# Reading an antibody interface with a UPF0102 protein, mutation by mutation

A proline in a surface loop was the landmark of this site, with side chains from both antibody chains gathered around it. It belonged to the target, UPF0102 protein GCM10010995_04080 from Fastidiosibacteraceae, and the binder was an antibody Fv. All structures and binding effects described here were predicted, not measured.

Target sequence: MSRSIGGEAENKALVFLETQGFSLIAKNFLTPLGEIDLIGQIADVLIFVEVKARKSAQFGSALEMVTKSKQIKVRKTAQVFLQQHPHYQHAECRFDVIGMTGDDIQWVQAAF

Starting design: VH: QITLKESGPTLVKPTQTLTLTCTVSGFSLTSYDVHWIRQPPGKALEWLGVITSRGRIDYNAAFMSRLTITKDNSKNQVVLTMNNMDPVDTATYYCARRDPDTMGYDYWGQGTLVTVSS VL: DIQMTQSPSSLSASVGDRVTITCKASQHIFELLAWYQQKPGKAPKLLIYDASNLYTGVPDRFSGSGYGTDFTFTISSLQPEDIATYFCQQNFGWPITFGQGTKLEIK

Predicted starting complex, target first:
Amino acid sequence: MSRSIGGEAENKALVFLETQGFSLIAKNFLTPLGEIDLIGQIADVLIFVEVKARKSAQFGSALEMVTKSKQIKVRKTAQVFLQQHPHYQHAECRFDVIGMTGDDIQWVQAAF
Amino acid sequence: QITLKESGPTLVKPTQTLTLTCTVSGFSLTSYDVHWIRQPPGKALEWLGVITSRGRIDYNAAFMSRLTITKDNSKNQVVLTMNNMDPVDTATYYCARRDPDTMGYDYWGQGTLVTVSS
Amino acid sequence: DIQMTQSPSSLSASVGDRVTITCKASQHIFELLAWYQQKPGKAPKLLIYDASNLYTGVPDRFSGSGYGTDFTFTISSLQPEDIATYFCQQNFGWPITFGQGTKLEIK
Repeated sequence: MSRSIGGEAENKALVFLETQGFSLIAKNFLTPLGEIDLIGQIADVLIFVEVKARKSAQFGSALEMVTKSKQIKVRKTAQVFLQQHPHYQHAECRFDVIGMTGDDIQWVQAAF
Repeated sequence: QITLKESGPTLVKPTQTLTLTCTVSGFSLTSYDVHWIRQPPGKALEWLGVITSRGRIDYNAAFMSRLTITKDNSKNQVVLTMNNMDPVDTATYYCARRDPDTMGYDYWGQGTLVTVSS
Repeated sequence: DIQMTQSPSSLSASVGDRVTITCKASQHIFELLAWYQQKPGKAPKLLIYDASNLYTGVPDRFSGSGYGTDFTFTISSLQPEDIATYFCQQNFGWPITFGQGTKLEIK
């Protein structure tokens, strides 16, 4: 099994999030609509995370690397997740973006 | 011009292994997901599985014990292997590209009829 | 698995007629449904995605609607070249599933 550069970034992002109280529920949640990189909780908030690898430490938001089209797909994919997992049906939800430049992290909470 | 083409045997004996190759042109396998879908004569299409642009695989649970999907990005090939073929597996086998904007199958191969019989 | 049930299984209509086909999902799938046309011996052709959006190059006599479990596909004025089987496909969950198809013939 080989790991992609994106998979390495996702693993680093997960380790960081876990230090912040994130409890992983699903990794690489794949639906016909696409994939959500990380799904988990901090306290009672269900968080859907998109991880973006960056070439350099950009001064702009990592959110700029997630297109409006991708944001719509992630929201729809989250709806599929909630319908498939009724336990979370009424959870407060949040969509975060993490930008990774090597070991440097930009965490944009409630990005979209 | 975007194309997909299925190639492989058209006649297989029961218990044998089917191997089909989908050769693509006009797009990169690192940018698009490719799915395998079959259609038994006179019946609905059946989804077999996907290999994503990132190389991740998902199989239909009904077939997963017998299926392997692989790809070679440099050869523009996606390969389906299905073990222990049975006469009920007689179908036209398609590979199809997934359009990431519409989430529909916008390009299909012409299909290849695989007959499983003695 | 999400079952997609189409009605009718076949129909005959005259050139110029309005044709309506329905598709029912066994569970809520939002608008995550596509429609395809398949002519004998040919691969399917995408017509409509997300229940109501016309795919590029598809004539505007084709349309779709629906949300949740009940979906409708319409040909506003049937043309001779529209002879085919039409079927729906849900995009909600794995495995991808398809309707059994509606065979459309011209009287």

Numbering runs sequentially along each chain, and antibody residues are marked VH or VL. Each mutant was built from, and compared with, the best design so far: the incumbent.

## VL p.Gln27Ala

VL p.Gln27Ala left predicted affinity about the same. This CDR-L1 position only grazed target Gln83 with either side chain, so the glutamine probably contributed little. The starting design remained the incumbent.

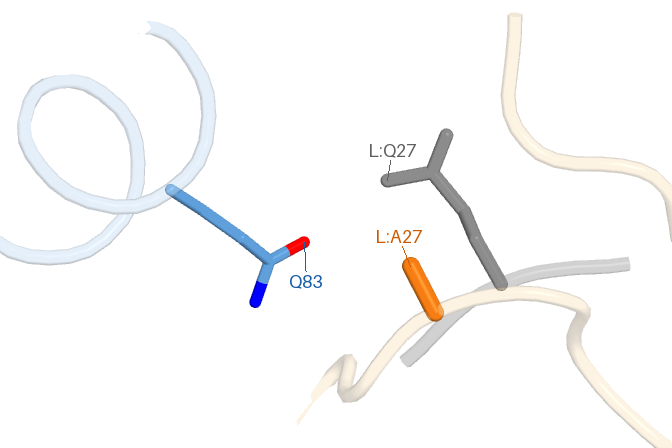
VL p.Gln27Ala beside target Gln83, with the old side chain in gray, the new one in orange and the target residue in blue. In every panel, a dashed line is a polar contact in that particular model; the description keeps to bonds found in a majority of the models.

## VH p.Met103Asp

Computed binding went up sharply with VH p.Met103Asp, and this mutant became the incumbent. The CDR-H3 methionine had rested against target Leu33 and Lys73. Aspartate kept the Leu33 contact and formed a salt bridge with Lys73, which sat in a helix.

Giving that lysine an oppositely charged partner likely explained the gain. It apparently outweighed changes at VH Arg98, which lost its packing and backbone hydrogen bond with target Pro32 and ended up near the like charge of target Lys73.

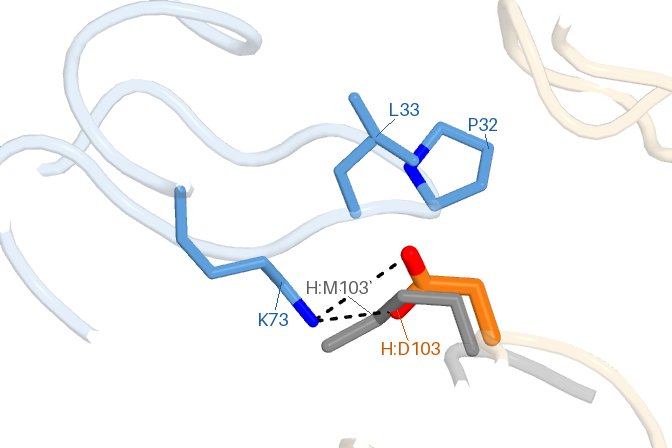
VH p.Met103Asp with target Pro32, Leu33 and Lys73.

## VH p.Arg54Leu

VH p.Arg54Leu was predicted to weaken binding and was dropped. From CDR-H2, arginine had formed salt bridges with target Glu10, Glu35 and Asp37, whereas leucine hardly reached Glu35. VH Thr52 also lost contact with target Leu30, although VH Arg98 recovered its hold on target Pro32. Removing a positive charge from beside an acidic patch was the likely cost.

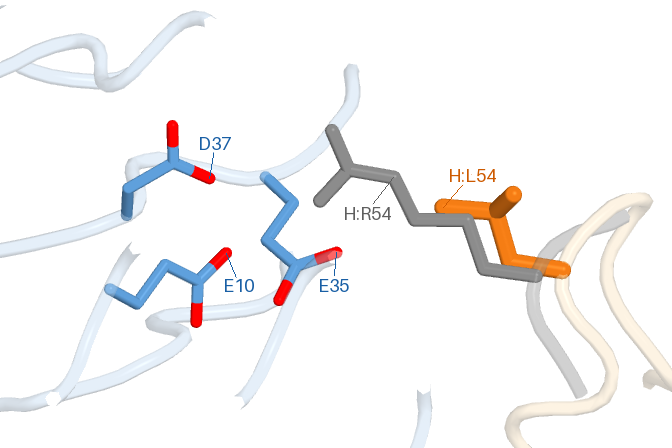
VH p.Arg54Leu with target Glu10, Glu35 and Asp37.

## VL p.Phe30Leu

Predicted affinity increased with VL p.Phe30Leu, which was carried forward. The CDR-L1 phenylalanine had lain against target Gln79 and Gln83. Leucine touched these and Val80 too, suggesting that a smaller, branched side chain fitted the helix better than a flat ring.

Changes elsewhere may have contributed. VH Asp103 gained a salt bridge to target Lys76, and VH Arg98 hydrogen-bonded to the backbone of target Pro32 and Leu33, while VL His28 lost its backbone hydrogen bond to target Gln83.

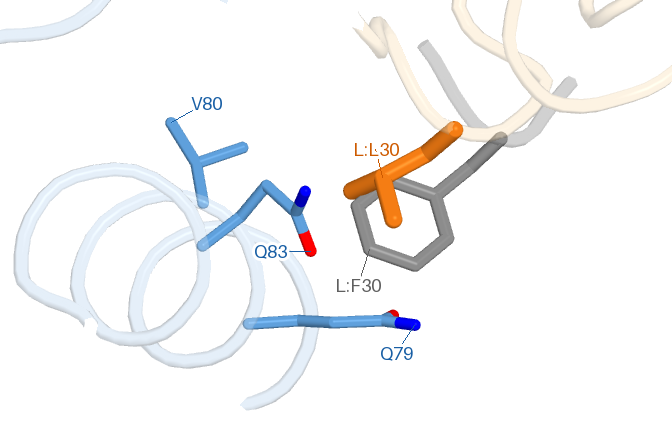
VL p.Phe30Leu with target Gln79, Val80 and Gln83.

## VH p.Asp58Val

The VH p.Asp58Val mutant ranked better and took over as the incumbent. Both side chains at this CDR-H2 position merely brushed target Leu30, so the contacts did not explain the result. A nonpolar residue may simply have been easier than a charged one to accommodate beside a leucine.

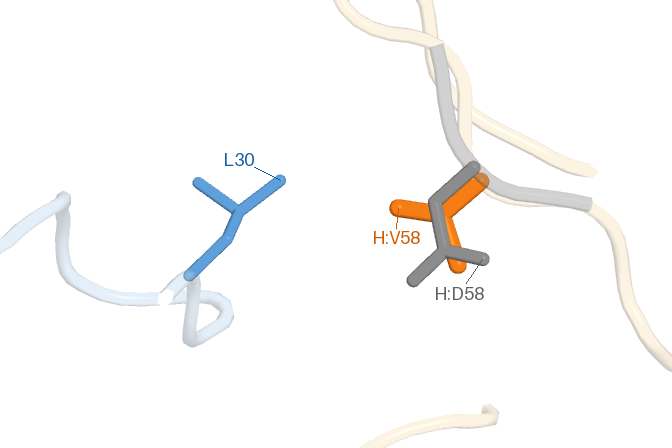
VH p.Asp58Val beside target Leu30.

## VL p.Trp94Ser

VL p.Trp94Ser was predicted to be severely damaging and was not kept. The CDR-L3 tryptophan had covered target Leu30, Thr31 and Pro32 while hydrogen-bonding to the backbone of that leucine. Serine retained only the proline contact, and VL Leu30 and VL Phe92 lost touch with target Val80 and Gln84, respectively. An indole offers a broad surface and a hydrogen-bond donor together, and serine was presumably too short to replace either.

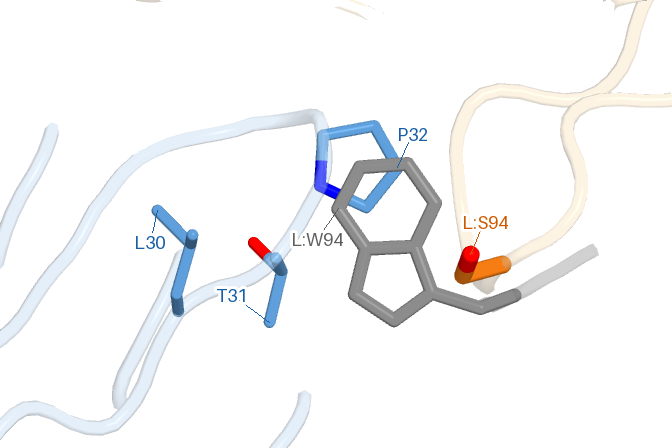
VL p.Trp94Ser with target Leu30, Thr31 and Pro32.

## VH p.Arg54Lys

Computed binding held steady with VH p.Arg54Lys, so the incumbent stayed. Lysine lost arginine's salt bridges to target Glu10, Glu35 and Asp37 and only skimmed Glu35. Leucine had done the same yet ranked worse, which suggested that positive charge near the patch mattered more than the exact pairings.

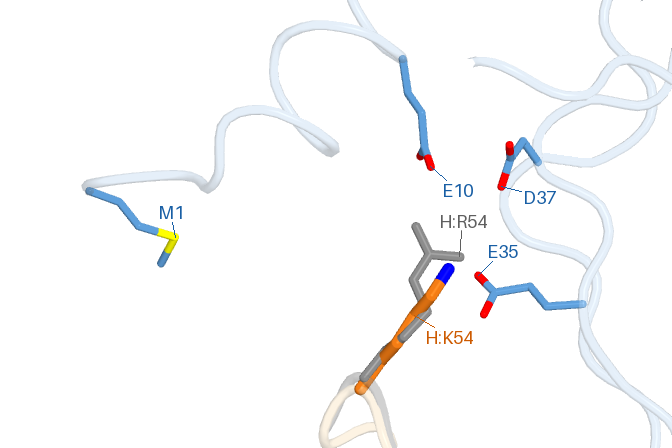
VH p.Arg54Lys with target Met1, Glu10, Glu35 and Asp37.

## VH p.Asp103Trp

With VH p.Asp103Trp, predicted affinity decreased, and aspartate was retained. Tryptophan lay against target Leu33, Lys73 and Lys76 and hydrogen-bonded to the Leu33 backbone, but it gave up the salt bridges to the lysines. A new bridge from VL Glu31 to target Lys76 did not make up the difference. As with methionine, bulk seemed less useful here than negative charge.

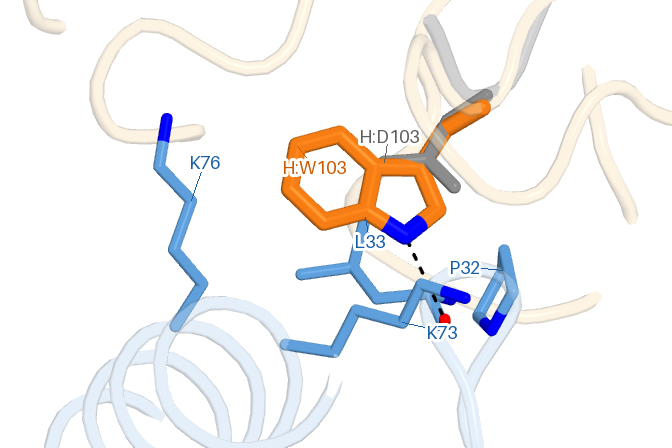
VH p.Asp103Trp with target Pro32, Leu33, Lys73 and Lys76.

## VL p.Ile96Trp

The VL p.Ile96Trp mutant ranked far worse and was set aside. Both residues contacted target Pro32 from CDR-L3, and the losses appeared in the other chain. VH Thr52 parted from target Leu30, VH Arg54 lost its salt bridge to target Asp37, and VH Arg56 no longer leaned on target Asn28. The larger ring may have crowded the proline and shifted the Fv on the target.

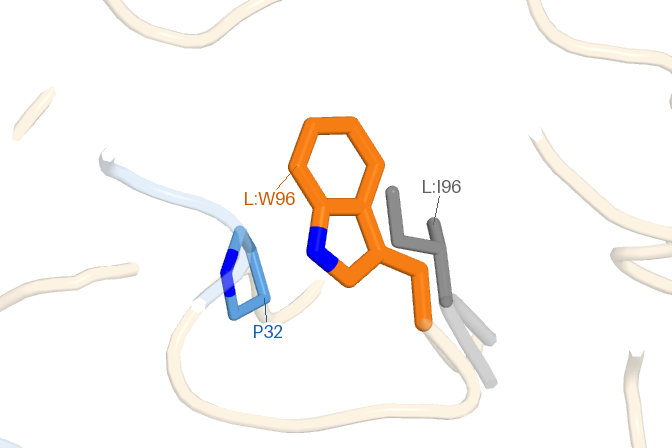
VL p.Ile96Trp beside target Pro32.

## VH p.Asp101Ile

VH p.Asp101Ile was predicted to be tolerated, without displacing the incumbent. This CDR-H3 aspartate had only a marginal contact with target Ser69, and isoleucine found no lasting partner. VH Arg56 lost its packing against target Asn28 at no evident cost.

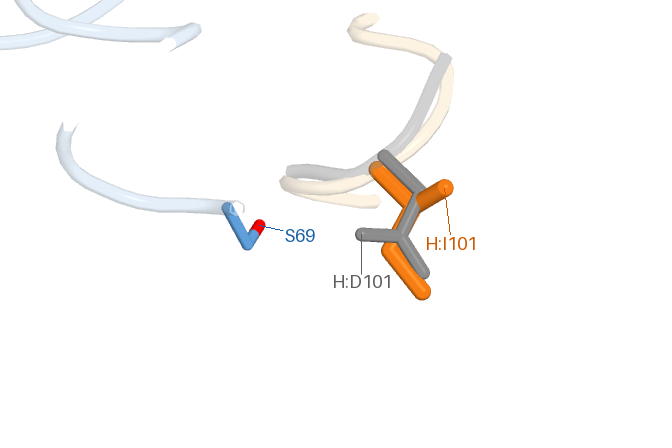
VH p.Asp101Ile with target Ser69.

## VH p.Arg56Lys

Predicted affinity was essentially unchanged by VH p.Arg56Lys, and arginine stayed. In CDR-H2 it had touched target Asn28, Leu30 and Glu35, with a hydrogen bond to the Asn28 backbone and a salt bridge to Glu35. Lysine preserved only the Glu35 packing and bridge, hinting that the charge pair was the useful part.

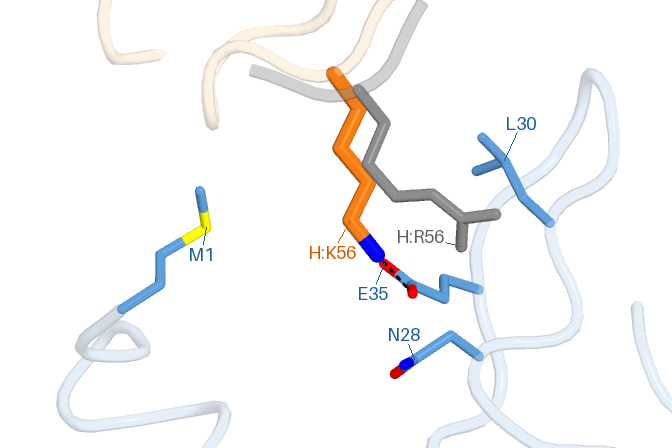
VH p.Arg56Lys with target Met1, Asn28, Leu30 and Glu35.

## VH p.Asp101Val

The VH p.Asp101Val mutant ranked about level with the incumbent and was not adopted. Like isoleucine, valine gave up the faint contact with target Ser69, and VH Arg56 again lost its packing on target Asn28. This position appeared too peripheral for its charge to matter much.

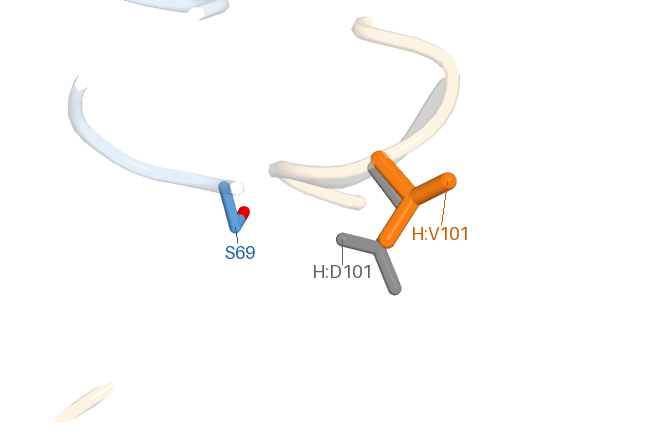
VH p.Asp101Val with target Ser69.

## VH p.Ile57Thr

VH p.Ile57Thr made no clear difference to computed binding, and the incumbent stood. Neither side chain engaged the target consistently from this CDR-H2 position, which probably explained why added polarity was tolerated. Once more, VH Arg56 lost its packing against target Asn28.

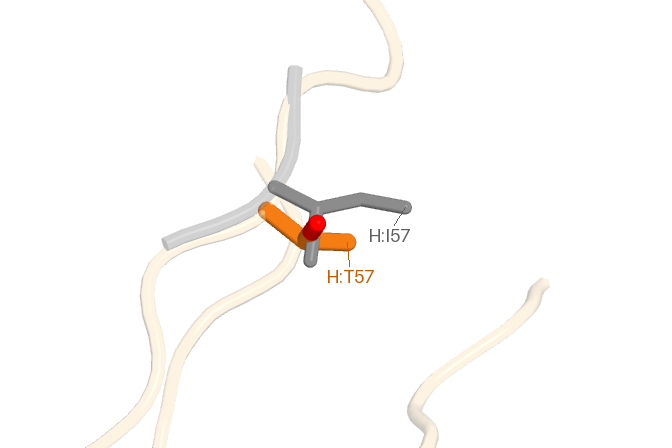
VH p.Ile57Thr, with no target residue near enough to be drawn.

## VL p.Asn91Thr

VL p.Asn91Thr was predicted to be neutral and was not carried forward. Asparagine in CDR-L3 had made only glancing contact with target Pro32 and Leu33. Threonine, another small polar residue, did the same.

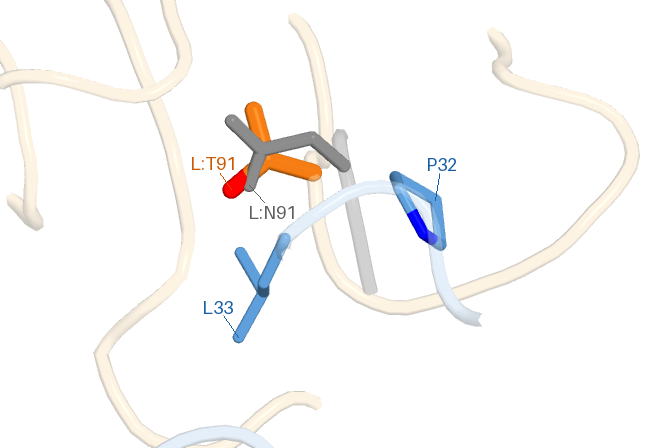
VL p.Asn91Thr with target Pro32 and Leu33.

## VL p.Asn91Ile

With VL p.Asn91Ile, computed binding stayed about where it was, and asparagine remained. Isoleucine settled against target Leu33, which asparagine had only grazed. That hydrophobic pairing brought no clear benefit, perhaps because VL Leu32 and VH Asp103 already contacted the same residue.

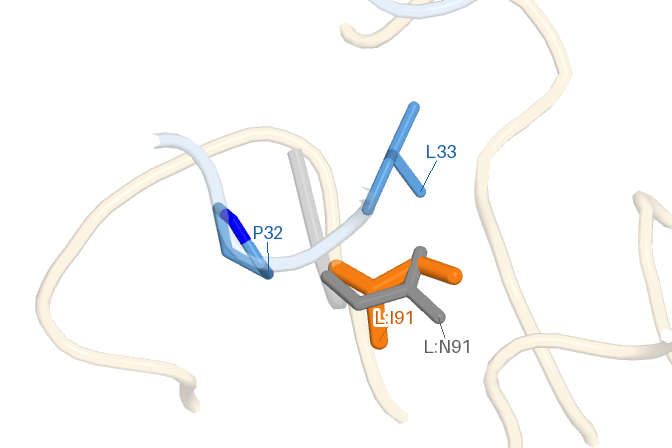
VL p.Asn91Ile with target Pro32 and Leu33.

## VL p.Leu32Phe

The VL p.Leu32Phe mutant ranked about the same, leaving the incumbent in place. The CDR-L1 leucine had touched target Leu33, and phenylalanine also reached target Lys76 and Val80. Losses elsewhere may have offset this: VH Thr52 and VH Arg56 lost packing against target Leu30 and Asn28, respectively, and VH Arg98 lost its hydrogen bond to the backbone of target Pro32.

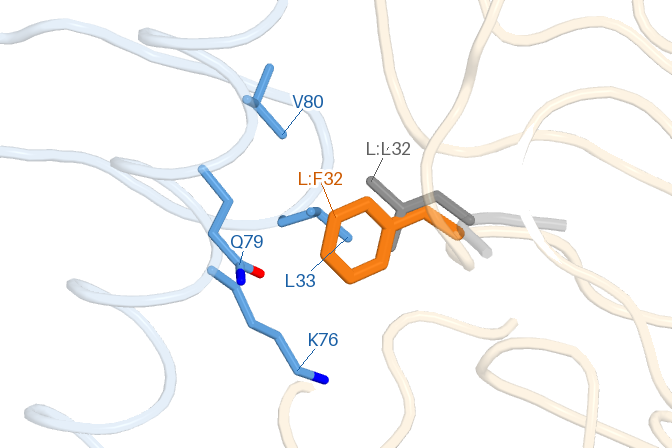
VL p.Leu32Phe with target Leu33, Lys76, Gln79 and Val80.

## VH p.Asp58Val + VH p.Met103Asp + VL p.Phe30Leu

The best design overall combined these three mutations. It ranked far better than the start, and its interface was predicted with confidence.

Final design: VH: QITLKESGPTLVKPTQTLTLTCTVSGFSLTSYDVHWIRQPPGKALEWLGVITSRGRIVYNAAFMSRLTITKDNSKNQVVLTMNNMDPVDTATYYCARRDPDTDGYDYWGQGTLVTVSS VL: DIQMTQSPSSLSASVGDRVTITCKASQHILELLAWYQQKPGKAPKLLIYDASNLYTGVPDRFSGSGYGTDFTFTISSLQPEDIATYFCQQNFGWPITFGQGTKLEIK

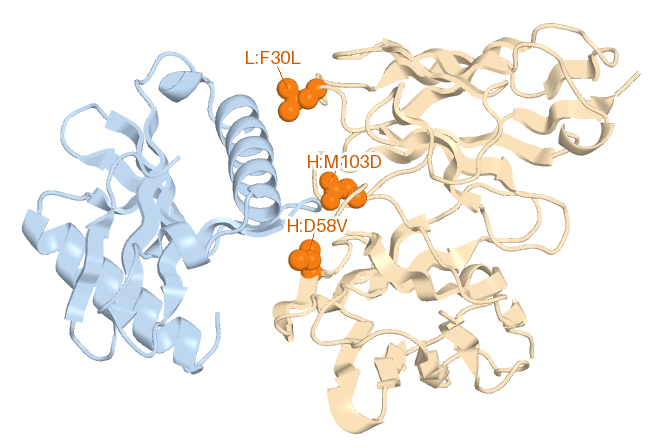
The final complex, with the target in pale blue, the binder in pale orange and side chains that differ from the start as orange spheres.

## What this target wanted from a binder

The predictions favored complementary charge in two places. Target Lys73 and Lys76 were better served by aspartate at VH position 103 than by methionine or tryptophan. The target's acidic Glu10, Glu35 and Asp37 suited positive residues at VH positions 54 and 56, where either arginine could individually become lysine.

Around target Pro32, the predictions favored the broad ring of VL Trp94 alongside the more compact VL Ile96. They also preferred leucine at VL position 30, against target Gln79 and Val80, and valine at VH position 58, for less obvious reasons. VL positions 27, 32 and 91 and VH positions 57 and 101 tolerated the substitutions tried, and extra contacts alone did not raise predicted affinity.

By these predictions, the changes to avoid were replacing the charge at VH position 54 or 103 with a hydrophobic side chain, shrinking VL Trp94, and putting a bulky ring in place of VL Ile96.